The target is the bacterial ribosome assembly RNA-binding protein YhbY.

Target sequence: MGLRGKQTRYLRGLGNRLKPVVTVGKSGVTESTVASVQAALEDHELIKVRLLDSVEGDRKAIGPELAERAGAELVQVLGRTVLLFRPWPESPERGPSIVLPD

Starting minibinder: DDDDLQNLEVQARLDFQAVARWLRSGRATLEEALRRLRRPQERKAERASPRIRRIIEEVFREGREFFERNAGRGGVSEEEAERAARRAVRRAAR

Modelled complex:
């Protein structure tokens, strides 16, 4: 179950204006990095992550790994940024899950 | 700071538009949809700077009021929800 094309475009449009809230440093995806992404996704369903130039290892693998470990959809990899989306689960306190366009 | 405000505007647009879509689709009652503009925003406000906290609280209070006033008039379009979010952020940021 992934995002539909129109949903992805909608989220990318919103994401263009986002500023990064998590940075992936030299060591790449660490437990600390994943925890930071998870915490950010608790506050915001759509977040941007920045990858520093000094990141070691396979930069192309970072976005997919973060998405997998955080349980998020990978919306975009653009240069040194990664856009992640994770709708909050349904609960009595939050109400129903988000419905994206289309 | 300015980055936080910019991110808040994006998140507010997402939230307001989601509420509008839920109401138009019939998937949620007004009360259920408005929980999205309360519980998660309270948590964000607790972790924000005092200025951003006041803005978060004001934006989402205005959003709940907006939907309460407008839910019975054939629904709120996504464009109306987007405009409401932008207005709320601009007013709260003054």
């Amino acid at each position: 179950m992934g995002l539909r094309g129109k949903q992805t475009r909608y989220l990318r449009g919103l994401g263009n204006r986002l500023k990064p809230v998590v940075t992936v440093g030299k060591s790449g995806v660490t437990e600390s990095t994943v925890a930071s992404v998870q915490a950010a996704l608790e506050d915001h369903e759509l977040i941007k992550v920045r990858l520093l130039d000094s990141v070691e290892g396979d930069r192309k693998a970072i976005g997919p790994e973060l998405a997998e470990r955080a349980g998020a959809e990978l919306v975009q990899v653009l240069g040194r940024t990664v856009l992640l989306f994770r709708p909050w689960p349904e609960s009595p306190e939050r109400g129903p899950s988000i419905v994206l366009p289309d | 700071d300015d980055d936080d405000l910019q991110n808040l505007e994006v998140q507010a647009r997402l939230d307001f538009q989601a509420v509008a879509r839920w109401l138009r689709s019939g998937r949620a009652t007004l009360e259920e949809a408005l929980r999205r503009l309360r519980r998660p925003q309270e948590r964000k406000a607790e972790r924000a700077s005092p200025r951003i906290r006041r803005i978060i609280e004001e934006v989402f209070r205005e959003g709940r009021e907006f939907f309460e006033r407008n839910a019975g008039r054939g629904g709120v379009s996504e464009e109306e929800a987007e405009r409401a979010a932008r207005r709320a952020v601009r007013r709260a940021a003054r």

Nothing here is measured: all structures and outcomes are computed predictions.

## Step 1: R27->N

The starting design is the first template. Its R27 sits in a loop, with no lasting target contact. Set against the template, the R27->N variant is predicted to bind less well. N27 makes no lasting contact either, and the binder shifts on the target. Local contacts do not explain the decline.

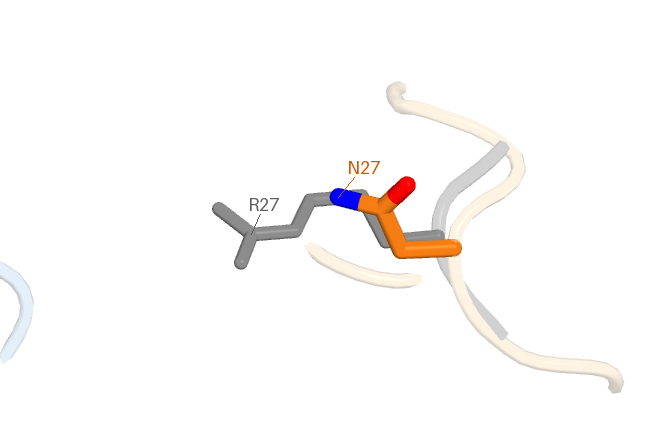
R27->N, with the old binder laid onto the new pose, the old side chain gray and the new one orange; target residues, blue in close-ups, are too distant to appear. These views use one predicted model apiece and draw its polar contacts as dashes; the discussion ignores those that don't recur across predictions.

## Step 2: R13->Y

On helix 1, binder R13 rests against target L14, close to the like charge of target R17. Predicted affinity after R13->Y is reduced. Y13 still touches target L14, but the pose shifts and binder E9 loses its salt bridge to target R17. Removing the positive charge is apparently not enough, and the rigid ring may fit poorly.

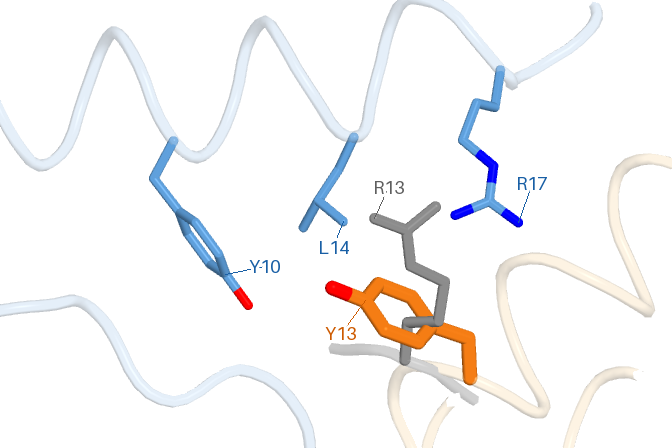
R13->Y beside target Y10, L14 and R17.

## Step 3: E9->D

Binder E9, on helix 1, forms that salt bridge with target R17. Checked in silico, E9->D looks like a large downgrade. D9 has no stable target contact, and the binder shifts. Aspartate keeps the charge but is one carbon shorter, probably too short to reach.

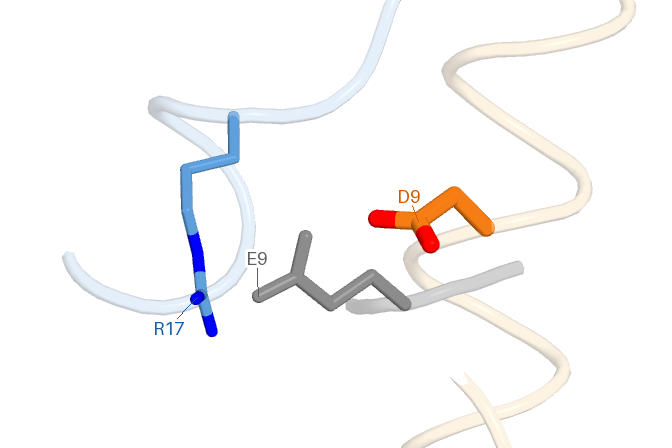
E9->D with target R17.

## Step 4: R13->Q, E42->A, K44->Y

Binder R13 lies by target L14 and R17. On helix 2, binder E42 has no steady partner, while K44 touches target D43, H44 and W88. The triple variant's predicted binding is far superior, and it becomes the template.

Q13 keeps the contact with target L14 and hydrogen bonds to target R17, plausibly turning repulsion into attraction, although binder E9 loses its salt bridge. A42 remains unengaged, Y44 touches target D43 and H44, and binder R43 gains a salt bridge to target E42. This step alone cannot apportion the credit.

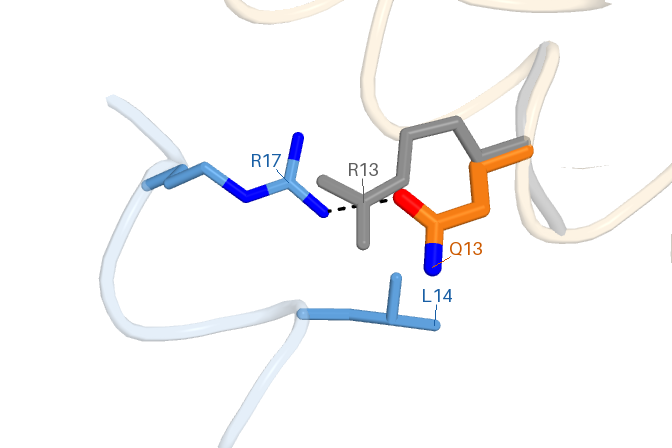
R13->Q with target L14 and R17.

## Step 5: N7->P, Q17->N, R35->K

On helix 1, binder N7 touches target L18 and K19 and hydrogen bonds to the latter's backbone, while Q17 hydrogen bonds to target Y10. On helix 2, R35 meets target G95. Modelled affinity after these substitutions is sharply reduced. The variant cannot be placed reliably on the target. Proline may distort the helix and the shorter asparagine may fall short of its partner, but their effects are not separated.

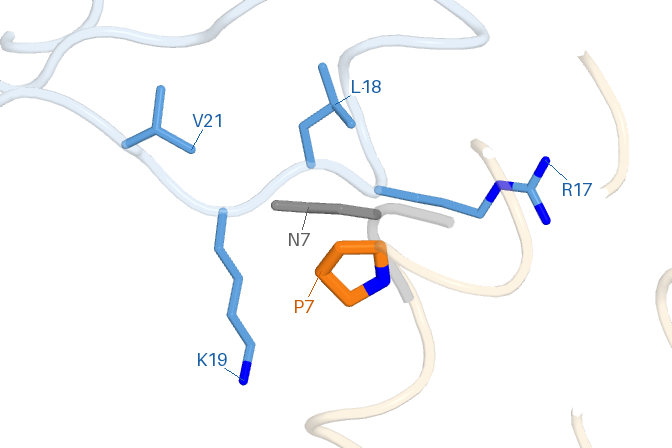
N7->P near target R17, L18, K19 and V21.

## Step 6: V10->K, R35->H

Binder V10, on helix 1, nestles among target L14, R17 and L18, and binder R35 touches target G95. In silico, the pair looks like a major downgrade. No dependable binding arrangement emerges. A lysine between leucines and beside an arginine is a likely liability, though H35 may contribute.

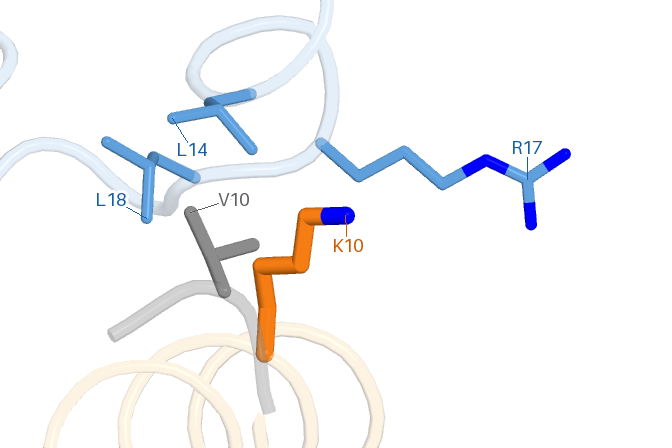
V10->K among target L14, R17 and L18.

## Step 7: Q13->R

This substitution restores the original arginine where binder Q13 touches target L14 and hydrogen bonds to target R17. Against the template, predicted binding is far inferior. The variant's placement is uncertain, so its contacts cannot be read. Since A42 and Y44 remain, the result supports glutamine as an important part of the gain in step 4.

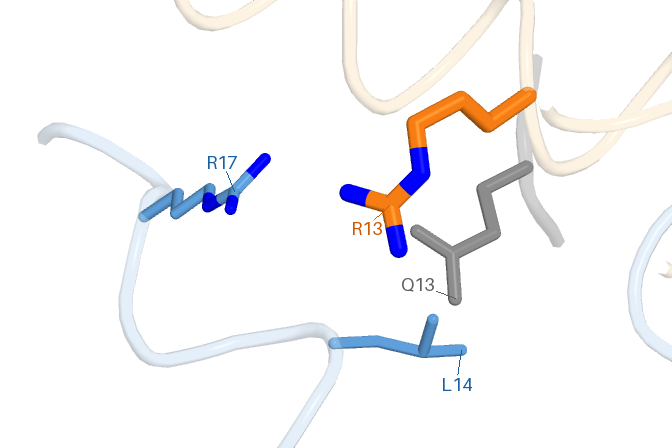
Q13->R with target L14 and R17.

## Step 8: Q11->V, Q13->N, A18->Q

Along helix 1, binder Q11 grazes target H44 and E45, Q13 engages target L14 and R17, and A18 lies against target I98. Expected affinity after these substitutions is greatly reduced. No trustworthy pose is found. N13 may be too short for the hydrogen bond, or Q18 too large and polar for the alanine's place; no single cause is isolated.

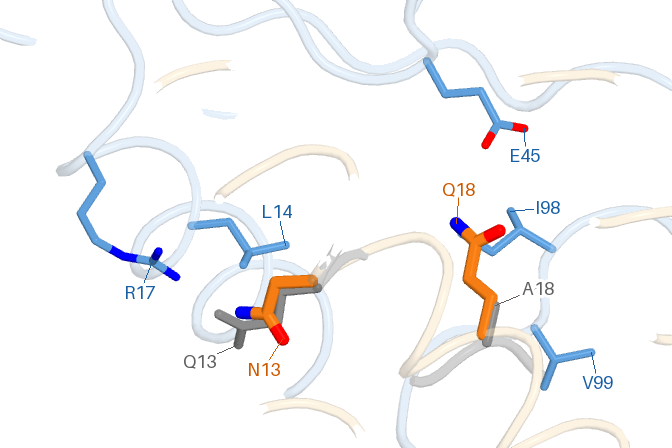
A18->Q and Q13->N, laid onto the earlier design's pose, with target L14, R17, E45, I98 and V99.

## Step 9: E68->R

Binder E68 lies on helix 3, without sustained target contact. Checked in silico, E68->R looks like an upgrade, and it joins the template. R68 also stays out of the interface, while binder R43 gains a salt bridge to target D43. The charge reversal may act indirectly, but the contacts do not show how.

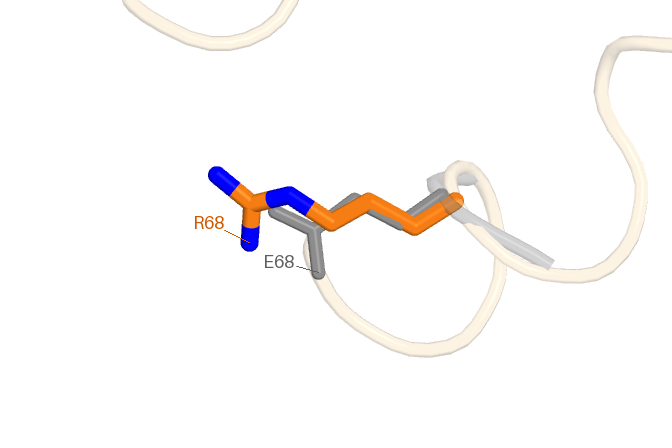
E68->R, with no target residue near enough to draw.

## Step 10: Q17->R, A18->I, R27->M

Binder Q17 hydrogen bonds to target Y10, A18 touches target I98, and loop residue R27 now brushes target V99. The variant's computed binding is far inferior to the template's. Its position on the target is unresolved. Larger side chains at binder positions 17 and 18 may crowd the interface, though a role for M27 cannot be excluded.

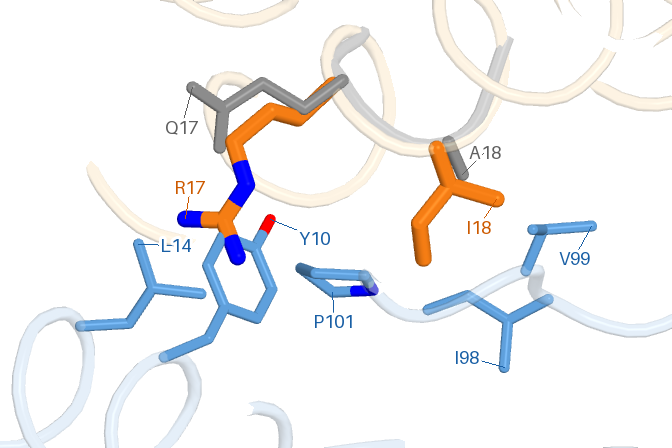
Q17->R and A18->I, laid onto the earlier design's pose, with target Y10, L14, I98, V99 and P101.

## Step 11: N7->Y, Q13->R

Binder N7 contacts target L18 and K19, while Q13 contacts target L14 and R17. Predicted affinity after both substitutions is about unchanged, so the template stays. Y7 reaches across target L18, V21, H44 and I47 and hydrogen bonds to the target backbone at K19 and K48. R13 touches target L14 but lacks the bond to R17. The tyrosine's broader contact may offset the arginine's cost.

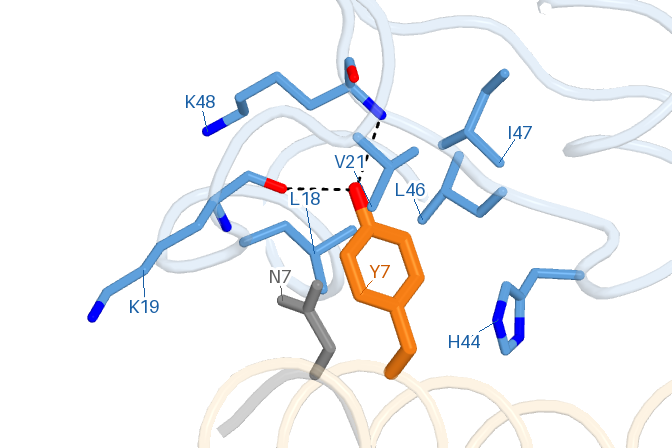
N7->Y among target L18, K19, V21, H44, I47 and K48.

## Step 12: Q13->R

Binder Q13, the partner of target L14 and R17, is replaced alone, now in the template carrying R68. In silico, this looks like a large downgrade. R13 only skims target L14 and makes no hydrogen bond to target R17. This agrees with step 7 and suggests that Y7 is compensating in step 11.

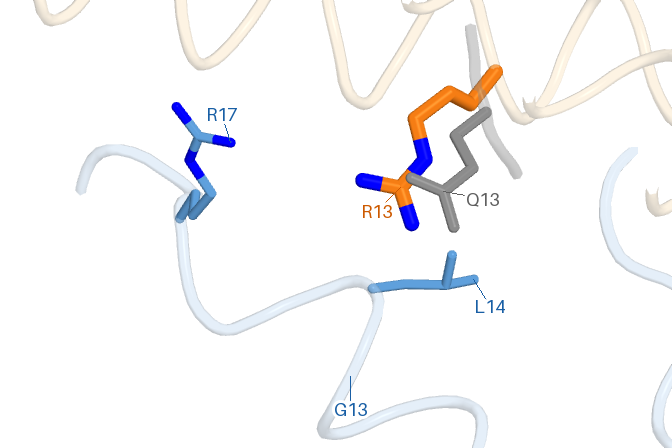
Q13->R near target G13, L14 and R17.

## Step 13: W22->P, R35->W

Binder W22, on helix 1, lies against target P96, S97 and V99 and hydrogen bonds to the S97 backbone. Binder R35 touches target G95 and bonds to the target backbone at S91. Set against the template, the variant has superior predicted binding, and both substitutions are carried forward.

The new residues make only faint contact, P22 with target V99 and W35 with target P96. However, binder R36 trades target E45 and I98 for P96 and a hydrogen bond to the S97 backbone, and binder R39 gains a bond to the backbone of target P89. The pair may let these arginines settle against the target loop, though neither substitution is tested alone.

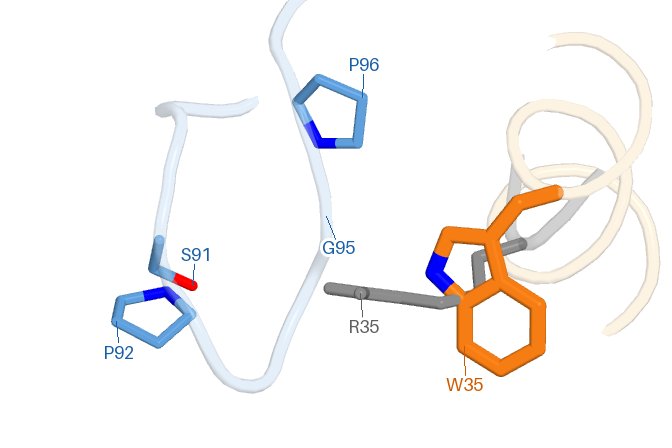
R35->W beside target S91, P92, G95 and P96.

## Step 14: N7->Y

Binder N7 still touches target L18 and K19 and bonds to the K19 backbone. Modelled affinity after N7->Y alone is greatly reduced. No reliable complex is obtained. This variant differs from that of step 11 at positions 13, 22 and 35, so tolerance for tyrosine apparently depends on the rest of the binder.

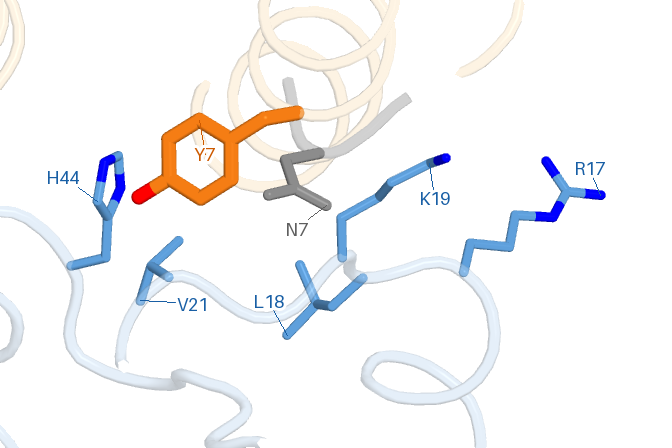
N7->Y with target R17, L18, K19, V21 and H44.

## Step 15: P40->A, E82->F

Binder P40, on helix 2, rests on target W88, and E82, on helix 4, just reaches target R17. Checked in silico, the pair looks like a severe downgrade. The pose becomes uncertain. Losing the fit of proline against the tryptophan ring could be responsible, as could removing an acid near the target arginine.

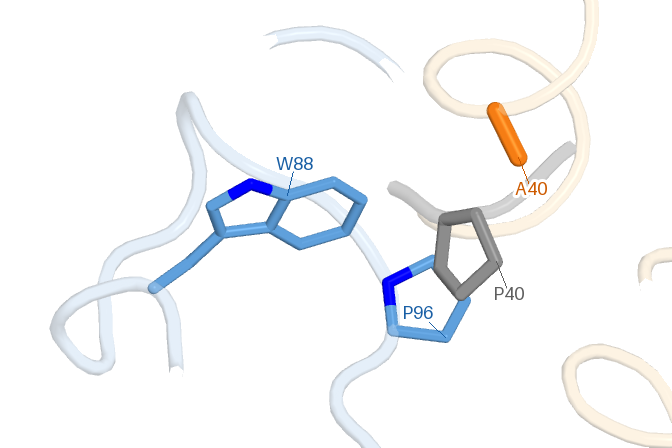
P40->A with target W88 and P96.

## Step 16: D3->G, R39->E, E82->V

Binder D3, on helix 1, touches target K19, and E82 grazes target R17. On helix 2, R39 lies against target W88 and R94 and hydrogen bonds to the target backbone at P89, R94, G95 and P96. The variant's predicted binding is far inferior, and the template is kept.

G3 scarcely reaches target K19, and E39 and V82 have no steady partners. Binder E9 regains its salt bridge to target R17, but binder Q6, V10 and Q13 lose contacts with that residue. Glutamate cannot donate hydrogen bonds to backbone carbonyls as arginine does, making R39->E a plausible but unproven cause.

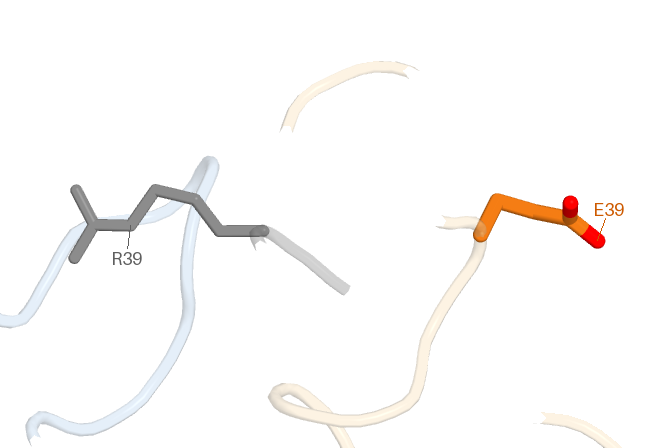
R39->E, with the old binder laid onto the new pose and no target residue close enough to draw.

## What the predictions favor

The best design is the one from step 13, carrying R13->Q, W22->P, R35->W, E42->A, K44->Y and E68->R. It is predicted to bind far better than the start, with a confidently modelled interface.

Final sequence: DDDDLQNLEVQAQLDFQAVARPLRSGRATLEEALWRLRRPQARYAERASPRIRRIIEEVFREGREFFRRNAGRGGVSEEEAERAARRAVRRAAR

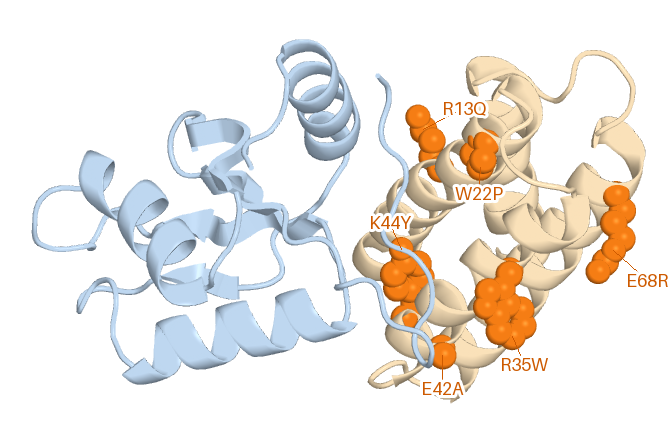
The final complex, with the target pale blue, the binder pale orange and side chains that differ from the start as orange spheres.

On binder helix 1, the predictions most clearly favor glutamine at position 13, a neutral hydrogen-bonding partner for target R17. Asparagine at 7, bonded to the target K19 backbone, is safer than tyrosine, and glutamate at 9 is preferred to aspartate even though its salt bridge does not persist. Combined substitutions suggest, less firmly, a compact hydrophobic residue at 10 for target L14 and L18, glutamine at 17 for target Y10, and a small residue at 18 against target I98. Binder L14 and R21 also line the interface, but are never varied.

On helix 2, the favored design offers arginines at 36 and 39 to the backbone of the target loop from P89 to S97, proline at 40 to target W88, and tyrosine at 44 to target H44. Binder R43 and loop residue R47 supply positive charge for target E42 and D43.

The predictions argue against positive charge beside target R17 and against shortening polar side chains that must reach a partner. More tentatively, they disfavor proline at binder position 7, bulk at 18 and an acid at 39.